User: The target is a toxin-antitoxin system protein from a Candidatus Magasanikbacteria bacterium: MEGKLFGEWNFLKQRLSAEAIAHFCREREIWVCSIGKNVGREQNGKREMFQRPVLVVRKFGSGIFFAIPLTSTVRCNDLFLQISGGSFLVLNQLKVFDMRRLIRKMRRLDECEFEYVMSQVRRVVFGK

The starting minibinder is: QEEDDFEGDFGELSPEEFFQQFQQAVREIRENAADGDDTERDIKELVKFFFDFYIEAFREREEQ

In silico complex, binder last:
């Protein structure tokens, strides 16, 4: 049983890698993104892919991008930064994603706000 | 609300953890690339992104 599941998983992973990218993001855009793991494909009902808005930091031609997740939960510490629209960026969760996880574009930050966000991310990563 | 990933790790995003994301990005590029030319280009762009990120952080600390 487990061996069959791993075999199917590997095959499914290859199919996902071969699938065409339906959406392409740009820097500063906020997208609803599927954050679920690769294994989420096994069952799409209740454990379907968790969706969460992310702010795109940098994209690459191969279909990879870096992004920071957003949350609606208010947290009172320096790792959370509120942006226009009221959501909070989780500054310590900059992660790489595949563009096949993109679901829909929400909006785009202007350059001034984006640069402020990036300065705060750099402070969290390299500051004290 | 669909907000339960706080137990995810609100631990430190150190330079080491940022470098781990860089390493993961390299793996993702290699897995997704249709050919080797696109792979090399994306890795060069990724390296540039990493350096620019670090350089800007350094400049910002010097200006304080």
């Amino acid at each position: 049983m487990e061996g069959k599941l791993f075999g199917e998983w590997n095959f499914l992973k290859q199919r996902l890698s071969a699938e065409a990218i339906a959406h392409f993001c740009r820097e500063r855009e906020i997208w609803v993104c599927s954050i679920g793991k690769n294994v989420g494909r096994e069952q799409n009902g209740k454990r379907e892919m968790f969706q969460r808005p992310v702010l795109v930091v940098r994209k690459f031609g191969s279909g990879i991008f870096f992004a920071i997740p957003l949350t609606s939960t208010v947290r009172c510490n320096d790792l959370f930064l509120q942006i226009s629209g009221g959501s909070f960026l989780v500054l310590n969760q900059l992660k790489v994603f595949d563009m096949r996880r993109l679901i829909r574009k929400m909006r785009r930050l202007d350059e001034c706000e984006f640069e402020y966000v990036m300065s705060q991310v750099r402070r969290v990563v390299f500051g004290k | 609300q669909e907000e339960d990933d706080f137990e995810g790790d609100f631990g430190e995003l150190s330079p080491e953890e940022f470098f781990q994301q860089f390493q993961q990005a390299v793996r993702e590029i290699r897995e997704n690339a249709a050919d080797g030319d696109d792979t090399e280009r994306d890795i060069k762009e990724l390296v540039k992104f990493f350096f620019d990120f670090y350089i800007e952080a350094f400049r910002e600390r010097e200006e304080q």

Where do they meet?

Expert: Two binder helices cover a hydrophobic surface that includes target F60, I64, F66 and V96 on strands and V125 and F126 on a helix. Target R58, D98 and R122 add charges. All structures and binding effects here are computed, not measured.

User: What do binder mutations Q24L and D35S do?

Expert: Q24, in the first helix, rests against target V96, while loop residue D35 has no lasting contact. Predicted affinity rises, and this variant becomes the working design. L24 still meets V96 and may suit that nonpolar partner better, but the effect cannot be separated from that of S35, which stays free.

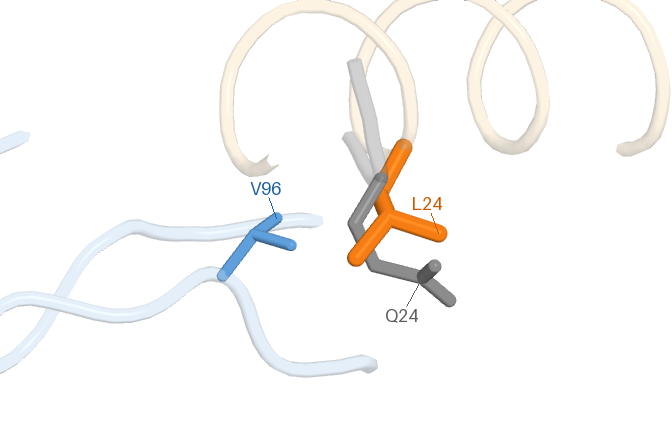
Q24L beside target V96, with the old side chain gray, the new one orange and the target blue. Here and below, any dashes link polar atoms that lie close in one sampled model; a bond that most other predictions lack is treated as absent in the text.

User: And D4S?

Expert: Loop residue D4 grazes target R52. Computed binding is about level, so D4 stays. Serine makes the same marginal contact, suggesting the charge matters little.

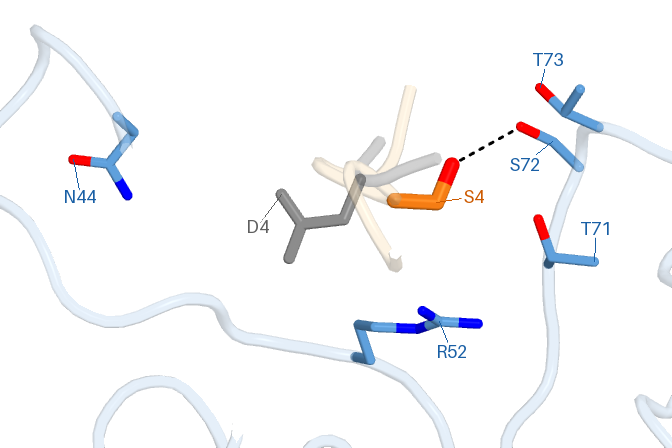
D4S near target N44, R52 and T71 to T73.

User: What about S14G with F50Y?

Expert: S14 is a loop residue without a steady partner, and F50, in the second helix, touches target F66. The variant is predicted to bind better, and both mutations are kept. G14 brushes target V125, Y50 leaves F66, and binder L13 and P15 gain contacts with target L94 and F126, respectively. Glycine may help the loop settle, though neither mutation is tested alone.

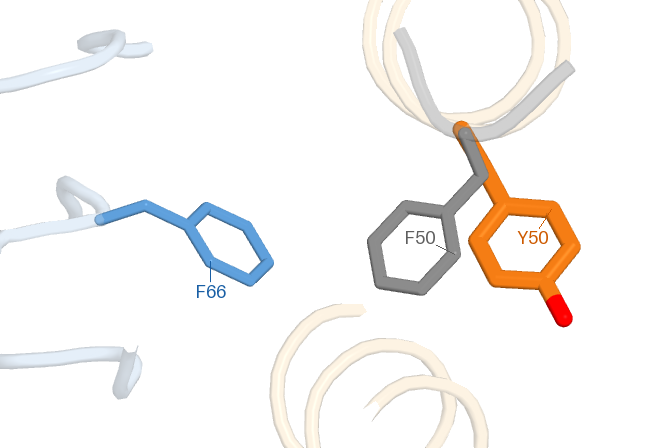
F50Y and target F66.

User: How does F49W fare?

Expert: F49, in the second helix, lies against target V57, R58 and F66. Tryptophan is predicted to stabilize the complex and joins the working design. It retains R58 and F66 but not V57. Its broader ring may cover them better, although no new partner explains the gain.

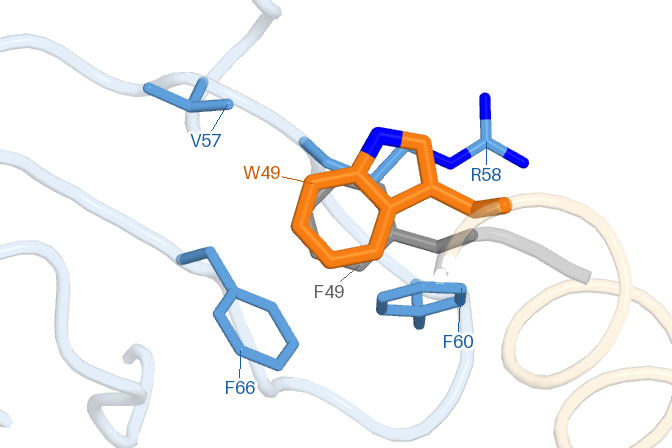
F49W among target V57, R58, F60 and F66.

User: Suppose F6L and P15G come together?

Expert: Loop residue F6 nestles among target R52, P69, V90 and Q93, and P15, in the first helix, meets target F126. Computed binding goes down, so the pair is dropped. L6 holds none of those contacts, while G15 forms a backbone hydrogen bond with target V125. Lost aromatic packing is a plausible cause.

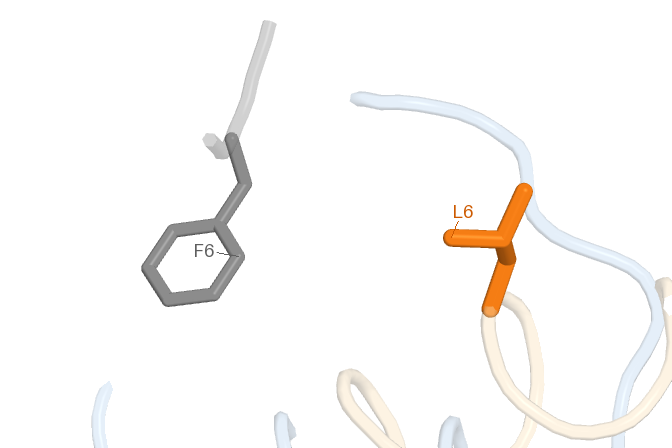
F6L, with the old binder laid onto the new pose and no target residue near enough to draw.

User: What happens with E3D, I29Q, D42E and E60D?

Expert: E3 is free in a loop, and I29, in the first helix, contacts target I64. In the second helix, D42 hydrogen-bonds to target S62, and E60 touches target S119 and forms a salt bridge with R122. Predicted affinity falls sharply, and none is kept. D60 preserves the bridge, but Q29 only skims the target, and E42 rests on target G61 without the hydrogen bonds. Binder N32 also loses its bond to target D98. Weaker packing and disrupted polar geometry may both contribute.

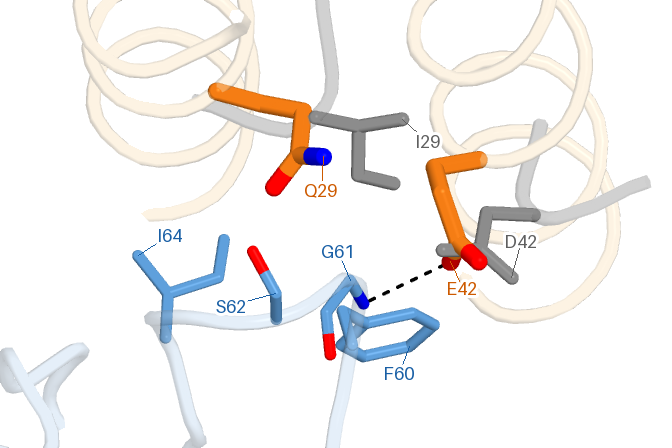
D42E and I29Q near target F60, G61, S62 and I64.

User: And P15G alone?

Expert: P15 sits against target F126. Predicted affinity hardly moves, and the working design stands. The backbone bond from G15 to target V125 may offset the lost packing. This points to F6L as the likely liability in the earlier pair.

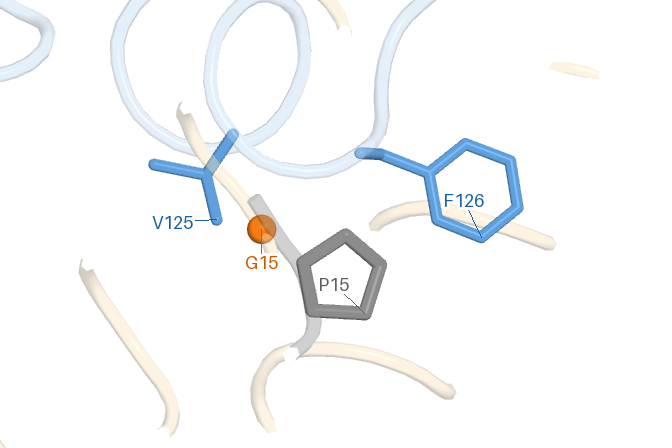
P15G beside target V125 and F126.

User: What does D9G do?

Expert: D9, in the loop, has no regular partner. The variant is predicted to bind about as well and is not adopted. G9 just brushes target L79 and N92, probably too lightly to matter.

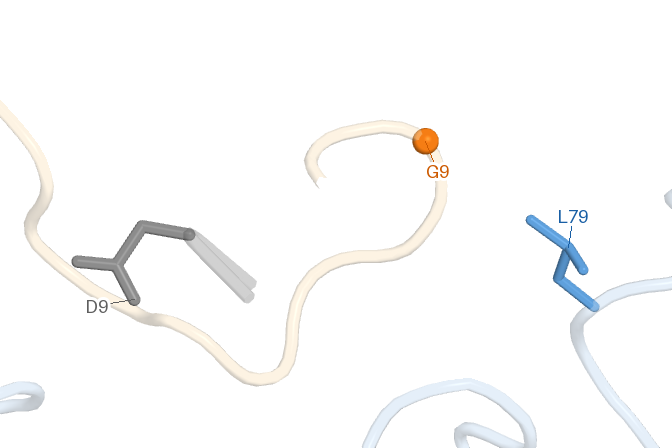
D9G near target L79, with the old binder laid onto the new pose.

User: How about E7L, P15G, E28L and E56R?

Expert: Loop residue E7 is unengaged, and P15 meets target F126. E28, in the first helix, touches target I64 near the like-charged D98, and E56, in the second, leans on target R122. This is a better predicted binder, and all four carry forward. The pose shifts: L28 meets target V96, and R56 forms a salt bridge with target E115 despite staying beside the positive R122. L7 remains free, and G15 grazes target V125. Relieved repulsion at D98 and the new bridge could both help, but neither is isolated.

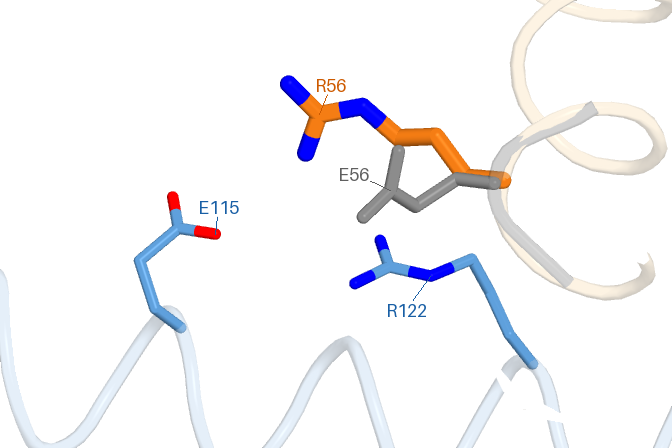
E56R with target E115 and R122.

User: What follows from E2K, E12F, E45L and E60K?

Expert: In the loop, E2 is free and E12 skims target N92. E45, in the second helix, pairs with target R58 and touches F60, while E60 pairs with target R122 and touches S119. The set is predicted to destabilize the complex and is discarded. L45 keeps only F60, and the other three have no steady contact. Losing both salt bridges is a likely reason.

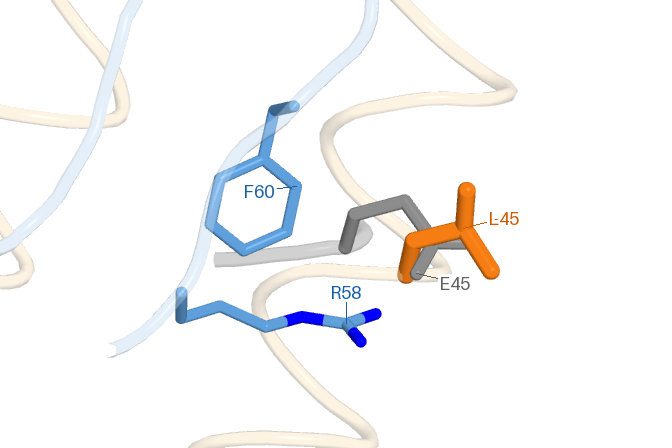
E45L beside target R58 and F60.

User: And E31R with T39L?

Expert: Neither E31, in the first helix, nor T39, in the second, engages the target. Computed binding stays much the same, and neither mutation is kept. The replacements find no lasting partner either, which probably explains it.

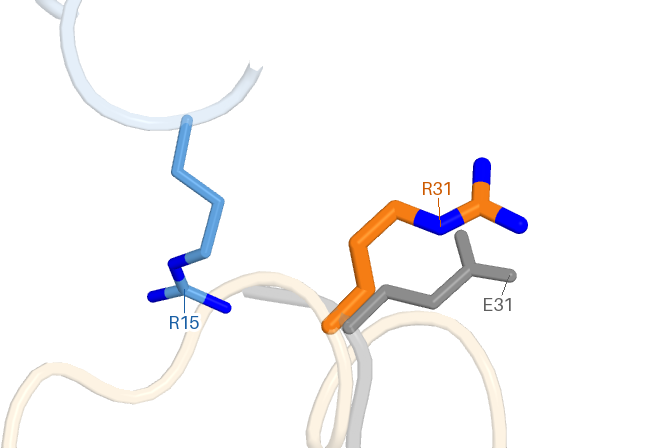
E31R and target R15.

User: What about Y54R and E63A?

Expert: Both lie in the second helix, where Y54 touches target V125 and E63 is free. Predicted affinity is essentially unchanged, so the working design remains. R54 meets target F126, as do binder F18 and F53, while binder F58 loses it. These exchanges may cancel out.

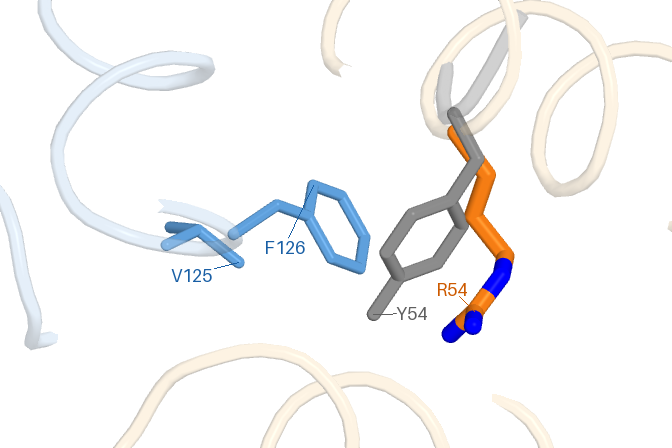
Y54R near target V125 and F126.

User: How does N32K do?

Expert: N32, in the first helix, rests on target S62 and hydrogen-bonds to target D98. The variant is a far poorer predicted binder and is set aside. No reliable pose emerges, so its contacts are unknown. Lysine might seem a match for D98, but it may be too long for a spot that fits a short amide.

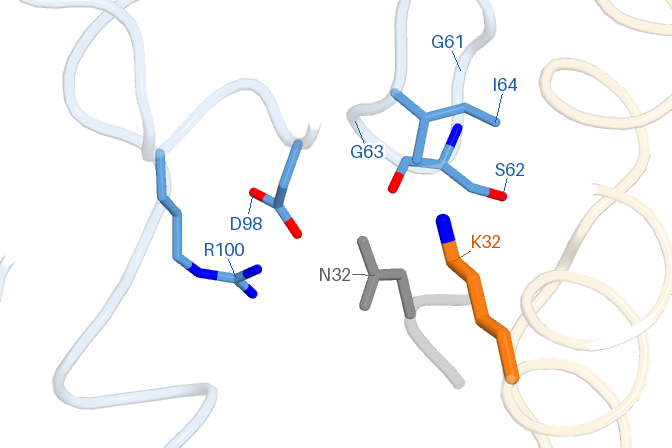
N32K laid onto the earlier design's pose, near target S62, I64, D98 and R100.

User: And E45N?

Expert: E45 has its salt bridge to target R58 and lies against F60. Computed binding holds about steady, and E45 stays. N45 keeps F60 without the bridge, so that bridge looks dispensable. This shifts suspicion in the earlier E45L variant toward E60K, without proving it.

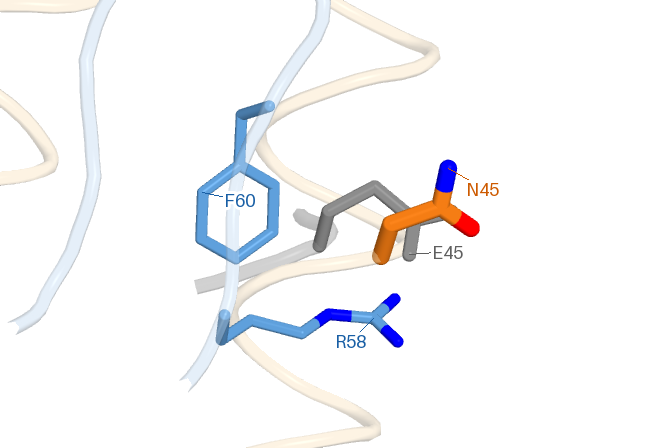
E45N beside target R58 and F60.

User: What if N32K and Y54R are combined?

Expert: N32 contacts target S62 and D98, and Y54 contacts target V125. Predicted affinity falls steeply, and the pair is rejected. The binder cannot be placed with confidence. N32K is the probable cause, since it does the same alone.

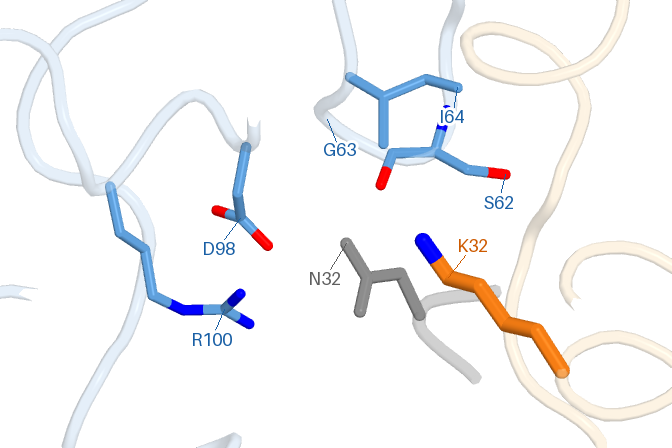
N32K in this variant, laid onto the earlier design's pose near target S62, D98 and R100.

User: What about D42L, L46Y, F53Y and R61P?

Expert: All sit in the second helix. D42 hydrogen-bonds to target G61 and S62, L46 meets target F60 and F66, F53 covers target V121, R122 and V125, and R61 touches target F126. The variant is predicted to bind far worse and is dropped. It has no trustworthy pose, so blame is uncertain: leucine cannot make aspartate's hydrogen bonds, the tyrosines may crowd nonpolar surfaces, and proline may break the helix.

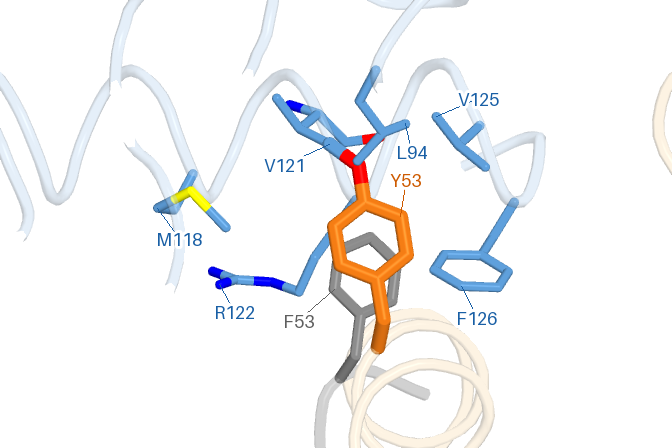
F53Y among target L94, M118, V121, R122, V125 and F126.

User: Which design is best overall?

Expert: The working design, with E7L, S14G, P15G, Q24L, E28L, D35S, F49W, F50Y and E56R, has a confidently modelled interface and is predicted to bind far better than the start: QEEDDFLGDFGELGGEEFFQQFQLAVRLIRENAASGDDTERDIKELVKWYFDFYIRAFREREEQ

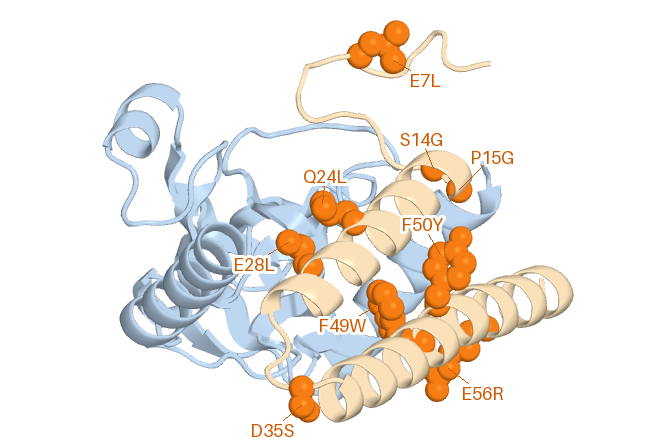
The final complex, with the target pale blue, the binder pale orange and changed side chains as orange spheres.

User: What does this target want from a binder?

Expert: The predictions favor a broad nonpolar face. Binder L13, F18, A25, I29, L46 and F53 cover the hydrophobic surface running from target F60 to V125. Tryptophan at 49, against target R58 and F66, is the one gain traced to a single mutation. Leucines at 24 and 28 meet target V96, though their support comes from combined variants.

Around that face, the predictions favor short hydrogen-bonding side chains: N32 for target D98, and D42 for target G61 and S62. They also appear to favor E60 opposite target R122, and possibly R56 opposite target E115, while the charge at 45 seems optional.

The clearest thing to avoid is lysine at 32. Less direct evidence argues against replacing D42, making 29 polar or reversing the charge at 60. F6L also looks unfavorable, although F6 is not part of the final interface.